The target is a bacterial DUF3024 domain-containing protein: MATKANIKIRDFSDTDVWTVRQTLDERWGKDKTDIQLADVEVRLRSADRELSTCPALFWEYKDSNFVIFKIGRSTYKTQFYYKGRDQYGTEVPSFDNVLDCIVTVLQVHADLERDKAQQSE

The starting binder is a nanobody, numbered sequentially along its chain: QVQLQESGGGLVQAGGSLRLSCAASGIAFSDVNIAWYRQTPGKQRERIAIIRTSGKIEYVDSVKGRFTISRDDAKNTMYLQMNSLIPEDTAVYYCNLSMPFVNIRVSFWGRGTQVTVSS

Predicted structure:
């Protein structure tokens, strides 16, 4: 029997959400972000004709919007958007755990903030 | 935080009407696509009505002429007016907001409200 091409991706675990919560609190302090469960629609491969719907964690911090989304059962991607238009990702194509994923995207964001602060001098 | 809450579902006889509401907070409607979806057990969630950021409104054929999506930006609330209901309209109805970003669209869902149309 043929199965569908799309594989259902399970939602984030409570542990995943907790890990992201703790990491954001450590980075920016308590009550500075609200993590929200969301979905992303994304073309996972450039040749795909259809968008895939992936579970996501979304939050905002100042001018930045962040997403972590699952592209597999234990496979995560992340990116953020500055002022809603400039997309920033990581150099890692995907992560096998949410902690490495959130730590890495926050480091990319921190580098952006340093670069911007230097430009304003 | 984006929050969505549907209301207005319930039991109605065929031929009747319902108005669903979805109150939103944490985002202005002008920046997002707003939509209603429905889902019957064992089937995929289906988008039935949408207002795009451009203001363009689209319906699937099965509800066109019977359902009307609208919004009240001052109350940050969207509506689905459902007229001439038939038993096939029985489903859980979800409101949806989606933010278009470069290369992705981020969607937020309400918890859903049950609509049951009896014959």
């Amino acid at each position: 029997m043929a199965t569908k091409a799309n594989i259902k991706i399970r939602d984030f675990s409570d542990t995943d959400v907790w890990t992201v919560r703790q990491t954001l609190d450590e980075r920016w302090g308590k009550d500075k972000t609200d993590i929200q469960l969301a979905d992303v629609e994304v073309r996972l491969r450039s040749a795909d004709r259809e968008l895939s719907t992936c579970p996501a964690l979304f939050w905002e911090y100042k001018d930045s919007n962040f997403v972590i989304f699952k592209i597999g059962r234990s496979t995560y991607k992340t990116q953020f958007y500055y002022k809603g238009r400039d997309q920033y990702g990581t150099e890692v194509p995907s992560f096998d755990n949410v902690l490495d994923c959130i730590v890495t995207v926050l480091q990319v964001h921190a580098d952006l903030e340093r670069d911007k602060a230097q430009q304003s001098e | 935080q984006v929050q969505l809450q549907e209301s207005g579902g319930g039991l109605v006889q065929a031929g009747g009407s319902l108005r669903l509401s979805c109150a939103a907070s944490g985002i202005a409607f002008s920046d997002v696509n707003i939509a209603w979806y429905r889902q019957t057990p064992g089937k995929q969630r289906e988008r039935i009505a949408i207002i795009r950021t451009s203001g363009k409104i689209e319906y699937v054929d099965s509800v066109k002429g019977r359902f009307t999506i609208s919004r009240d930006d001052a109350k940050n609330t969207m509506y689905l007016q459902m007229n001439s209901l038939i038993p096939e309209d029985t489903a859980v109805y979800y409101c949806n907001l989606s933010m278009p970003f470069v290369n992705i669209r981020v969607s937020f869902w309400g918890r859903g409200t049950q609509v049951t149309v009896s014959s």

Every structure and binding outcome here comes from prediction, and none has been measured.

What does I104→R do in the binder's CDR3 loop? The mutant is predicted to bind far worse than its parent, the best design so far. I104 rests against the target's V42, V67 and Y81, whereas arginine leaves no reliable binding pose. This hydrophobic patch probably cannot accommodate a charge.

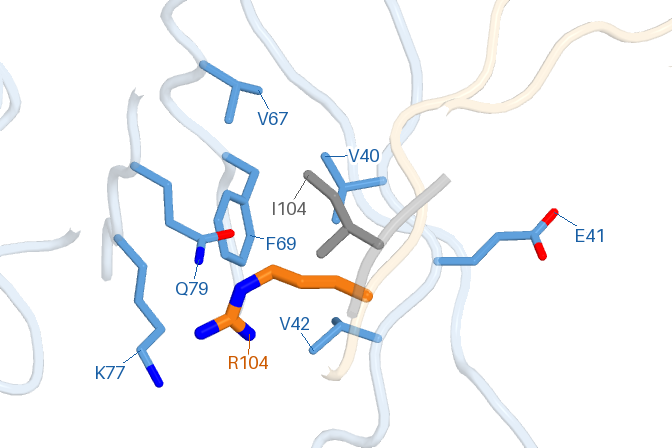
I104→R is shown near target V42, V67 and F69, with the old side chain gray, the new one orange and target residues blue. Here and below, any dashes link polar atoms that lie close in one sampled model; the description keeps to bonds found in a majority of the models.

How does I104→L fare? The swap is predicted to be harmless but no improvement, so the parent stays. Leucine keeps target V42 and Y81 and trades V67 for V40. The patch seems to accept either shape of a similarly sized hydrocarbon.

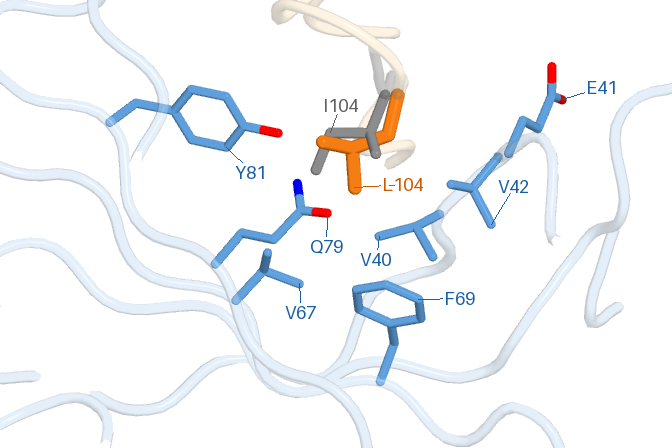
I104→L is shown with target V40, V42, V67 and Y81.

What happens with M99→K, V102→M and V106→R together in CDR3? The mutant scores far below the parent. Originally M99 and V106 lean on target F58 and the backbone of V102 hydrogen-bonds to target Y81; now the model cannot place the binder with confidence. Charges beside F58 are a plausible cause, though no swap is isolated.

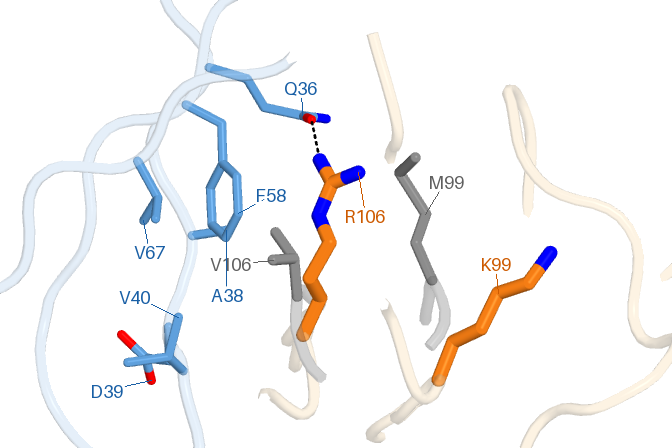
V106→R and M99→K are shown with target A38, V40, F58 and V67.

What about V106→M alone? It comes out behind in the prediction. Methionine reaches target V40 as well as F58, but the pose shifts. Binder S107 loses its backbone bond to target D39, and binder F108 leaves Q36 and F58. Binder D31 and P100 gain target Y81, though D31 also nears the like-charged E60. The longer side chain may push the loop out of place.

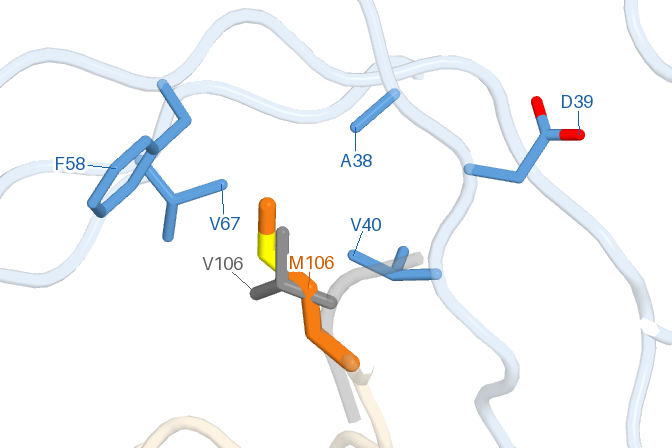
V106→M is shown with target V40, F58 and V67.

How do the CDR3 swaps F101→M, N103→D and R105→S compare? The mutant scores about level with the parent, which is kept. F101 touches target F58, N65, Y81 and G84, while methionine retains only Y81. D103 keeps the hydrogen bond to target Q87 and adds Q79. S105 gives up the salt bridge to target E41 but preserves their backbone bond. The ring and the salt bridge appear dispensable, at least in this combination.

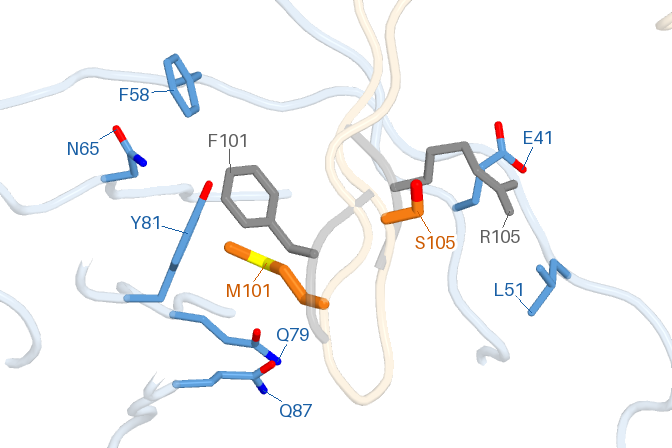
F101→M and R105→S are shown with target E41, F58, N65 and Y81.

What follows from N103→I, I104→V and R105→P? The mutant is predicted to bind far worse, and no dependable pose emerges. Isoleucine cannot make N103's side-chain bond to target Q87, valine offers the V42 patch less bulk, and proline lacks the backbone NH for pairing with the target strand at E41. Any of these could contribute.

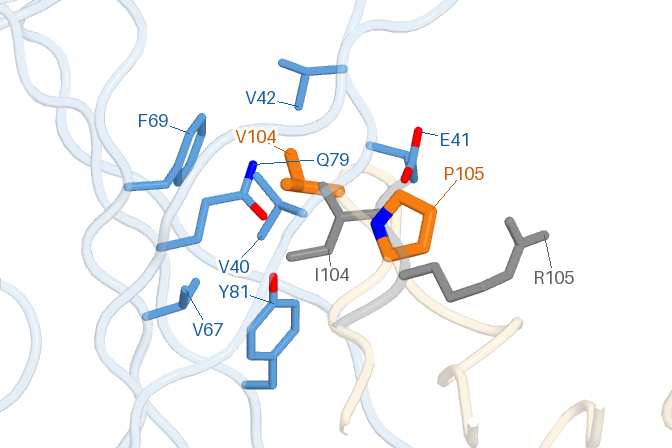
I104→V and R105→P are shown with target E41, V42, V67 and Y81.

What is the effect of F101→N? The swap is predicted to be very harmful. Asparagine leaves target F58, N65, Y81 and G84 and touches only Q87. A small polar group is presumably a poor substitute for a hydrophobic one against the Y81 ring.

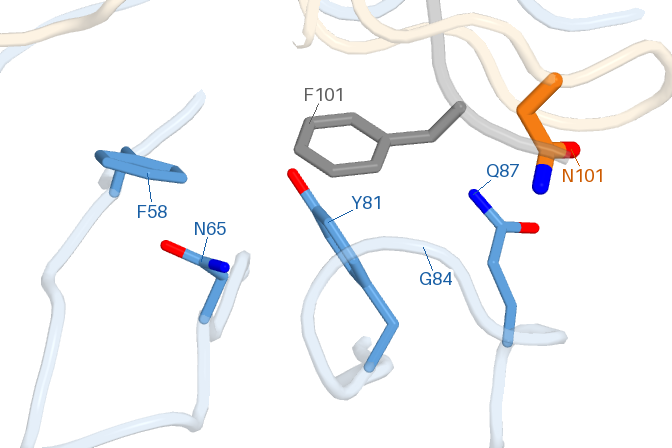
F101→N is shown with target F58, Y81, G84 and Q87.

How does a mutant with F101→W, N103→V and S107→Q perform? It comes out far behind in the prediction. Tryptophan keeps target Y81 and G84, hydrogen-bonding to the latter's backbone, but loses F58 and N65. Valine forfeits the Q87 bond and only grazes the target. Glutamine keeps the backbone bond to target D39 and lies against D39 and E41. The lost bond or the larger ring may matter, but the contacts do not settle it.

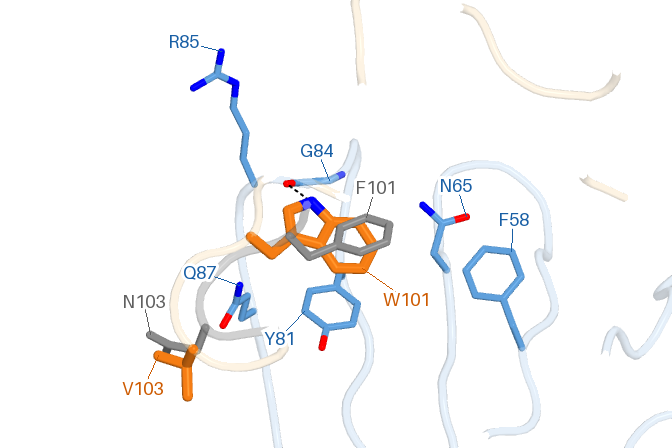
F101→W and N103→V are shown with target Y81, G84 and Q87.

And with F101→I, N103→H and S107→K? This mutant scores below the parent. Isoleucine meets target Y81 and Q87 in place of phenylalanine's broader footprint, and histidine loses the Q87 hydrogen bond. Lysine holds the D39 backbone bond and adds a salt bridge to target E41, which apparently cannot offset the other changes.

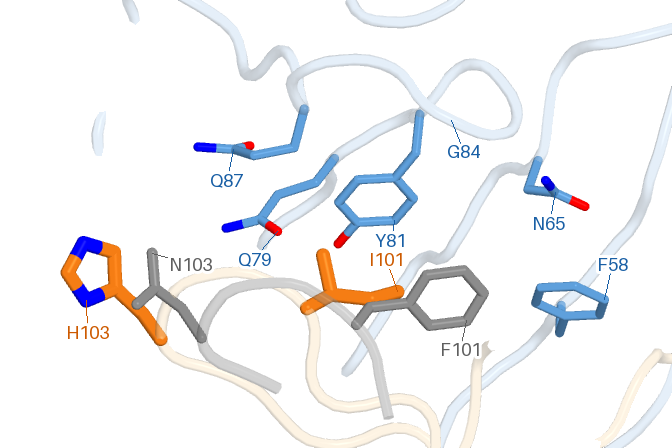
F101→I and N103→H are shown with target F58, Y81 and Q87.

What does F108→L do at the end of CDR3? The mutant is predicted to bind worse. Phenylalanine spans target Q36, A38 and F58, while leucine misses Q36. Although binder P100 and F101 gain contacts, the broad ring probably covers this surface better.

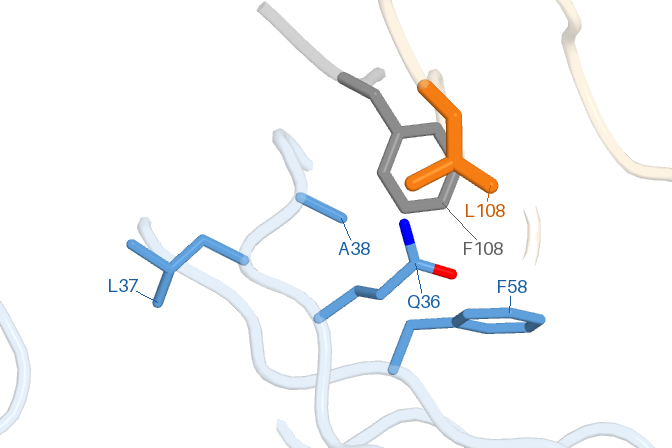
F108→L is shown with target Q36, A38 and F58.

How does V106→L turn out? It is predicted to be harmful. Leucine adds target V40 and V67 to valine's F58 contact, but the binder's framework residue W109 loses its hydrogen bond to target D39. As with methionine, extra bulk seems to disturb bonding farther along the strand, so more contacts need not mean a better fit.

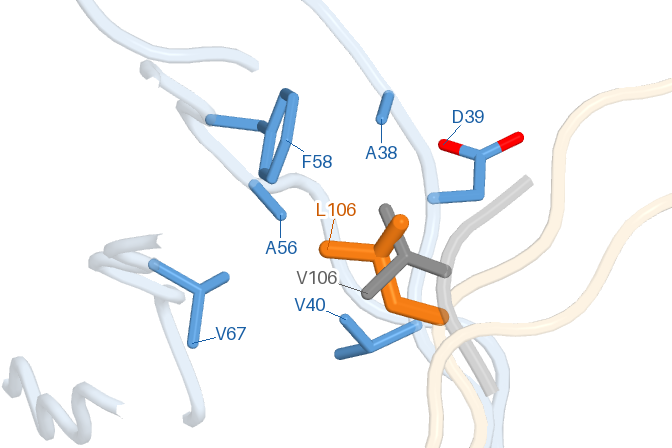
V106→L is shown with target D39, V40, F58 and V67.

What comes of V102→L, N103→H and V106→K? The mutant scores far below the parent. With no trustworthy pose, the original contacts to target Y81, Q87 and F58 cannot be followed. A long, charged residue at binder position 106 is again suspect, although it is not tested alone.

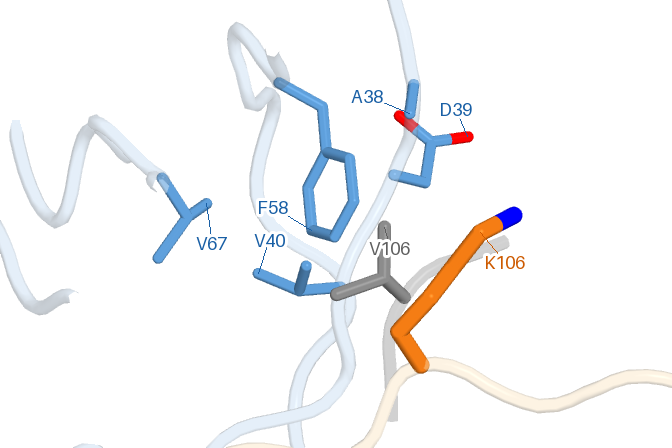
V106→K is shown with target V40, F58 and V67.

Where do M99→Y, N103→H and V106→L leave the design? It comes out behind in the prediction. Tyrosine keeps methionine's contact with target F58, histidine preserves the Q87 bond this time, and leucine spreads from F58 to A38, V40 and V67. These contacts do not explain the decline, but it is consistent with the result for V106→L alone.

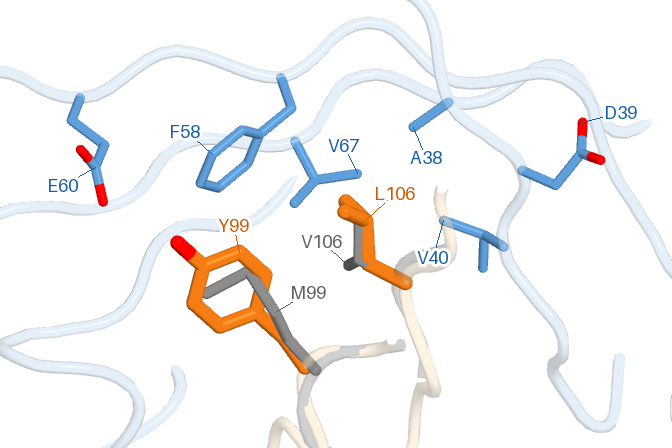
V106→L and M99→Y are shown with target A38, V40, F58 and V67.

What do F101→L, R105→I and S107→L achieve together? The mutant is predicted to bind better and becomes the new parent. Of phenylalanine's partners, L101 keeps only target Y81, and binder M99 slips off F58. I105 gives up the salt bridge but lies against target E41, L107 covers D39 and E41, and both retain their backbone bonds. Nonpolar side chains may favor this strand pairing and shield it from water, though no single swap can take the credit.

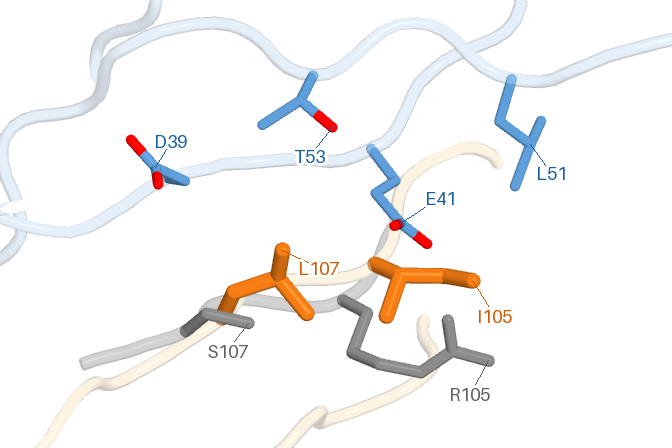
R105→I and S107→L are shown with target D39, E41, L51 and T53.

How does V102→P affect this parent? The swap is predicted to be helpful and is carried forward. Valine here touches target Q87, whereas proline nestles against Y81 and R85 and restores the backbone hydrogen bond to Y81. Binder M99 regains target F58, L101 reaches G84, and I104 meets Y81. Proline's rigid ring may hold the loop in a shape that fits.

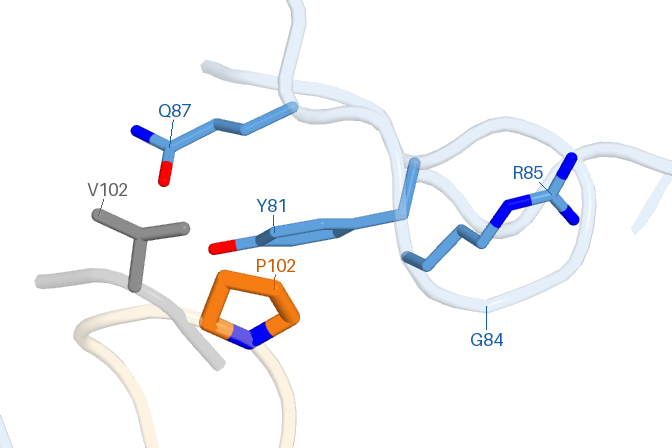
V102→P is shown with target Y81, R85 and Q87.

What does I34→V do in the binder's CDR1? The mutant scores about the same as the parent, which stays. Neither residue makes a lasting target contact, so removing a methyl group here probably matters little to the interface.

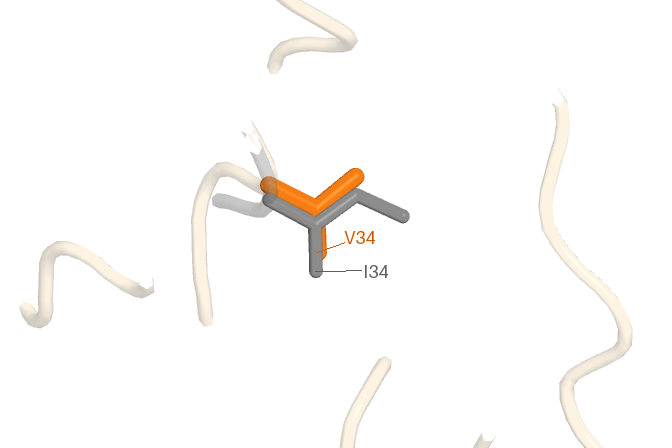
I34→V is shown with no target residue close enough to be drawn.

The best design carries F101→L, V102→P, R105→I and S107→L, and is predicted to bind far better than the start, with a confidently modelled interface: QVQLQESGGGLVQAGGSLRLSCAASGIAFSDVNIAWYRQTPGKQRERIAIIRTSGKIEYVDSVKGRFTISRDDAKNTMYLQMNSLIPEDTAVYYCNLSMPLPNIIVLFWGRGTQVTVSS

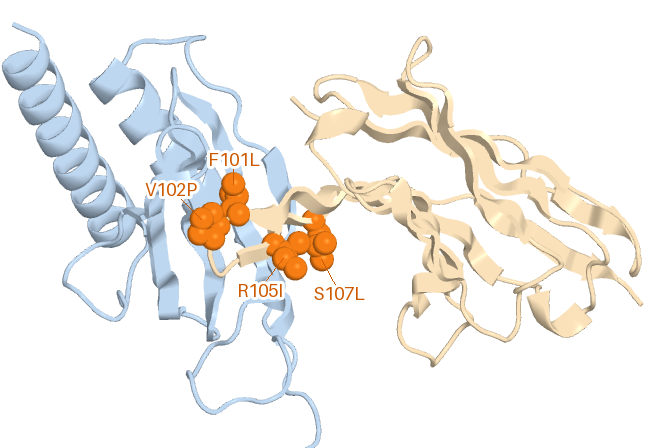
The final complex shows the target in pale blue, the binder in pale orange and the changed side chains as orange spheres.

The predictions favor a CDR3 that pairs with the target's strand, with the backbones of binder 105 and 107 bonded to E41 and D39. Isoleucine and leucine suit these positions in combination, and a salt bridge to E41 appears unnecessary. Binder 104 needs a mid-sized hydrophobic side chain for target V40, V42, F69 and Y81. Around target F58, the preference is for a compact valine at binder 106 and phenylalanine at 108, with M99 alongside. Near target Y81, it is for a hydrophobic residue such as leucine at 101, proline at 102 and a side chain at 103 that can hydrogen-bond to Q87. The binder's framework adds bonds from V2 to target Q36 and from W109 to target D39.

The predictions argue against arginine at 104, larger side chains at 106, asparagine at 101 and shrinking the ring at 108 to leucine. Charge at 99 or 106 and proline at 105 also look risky, though they appear only alongside other swaps.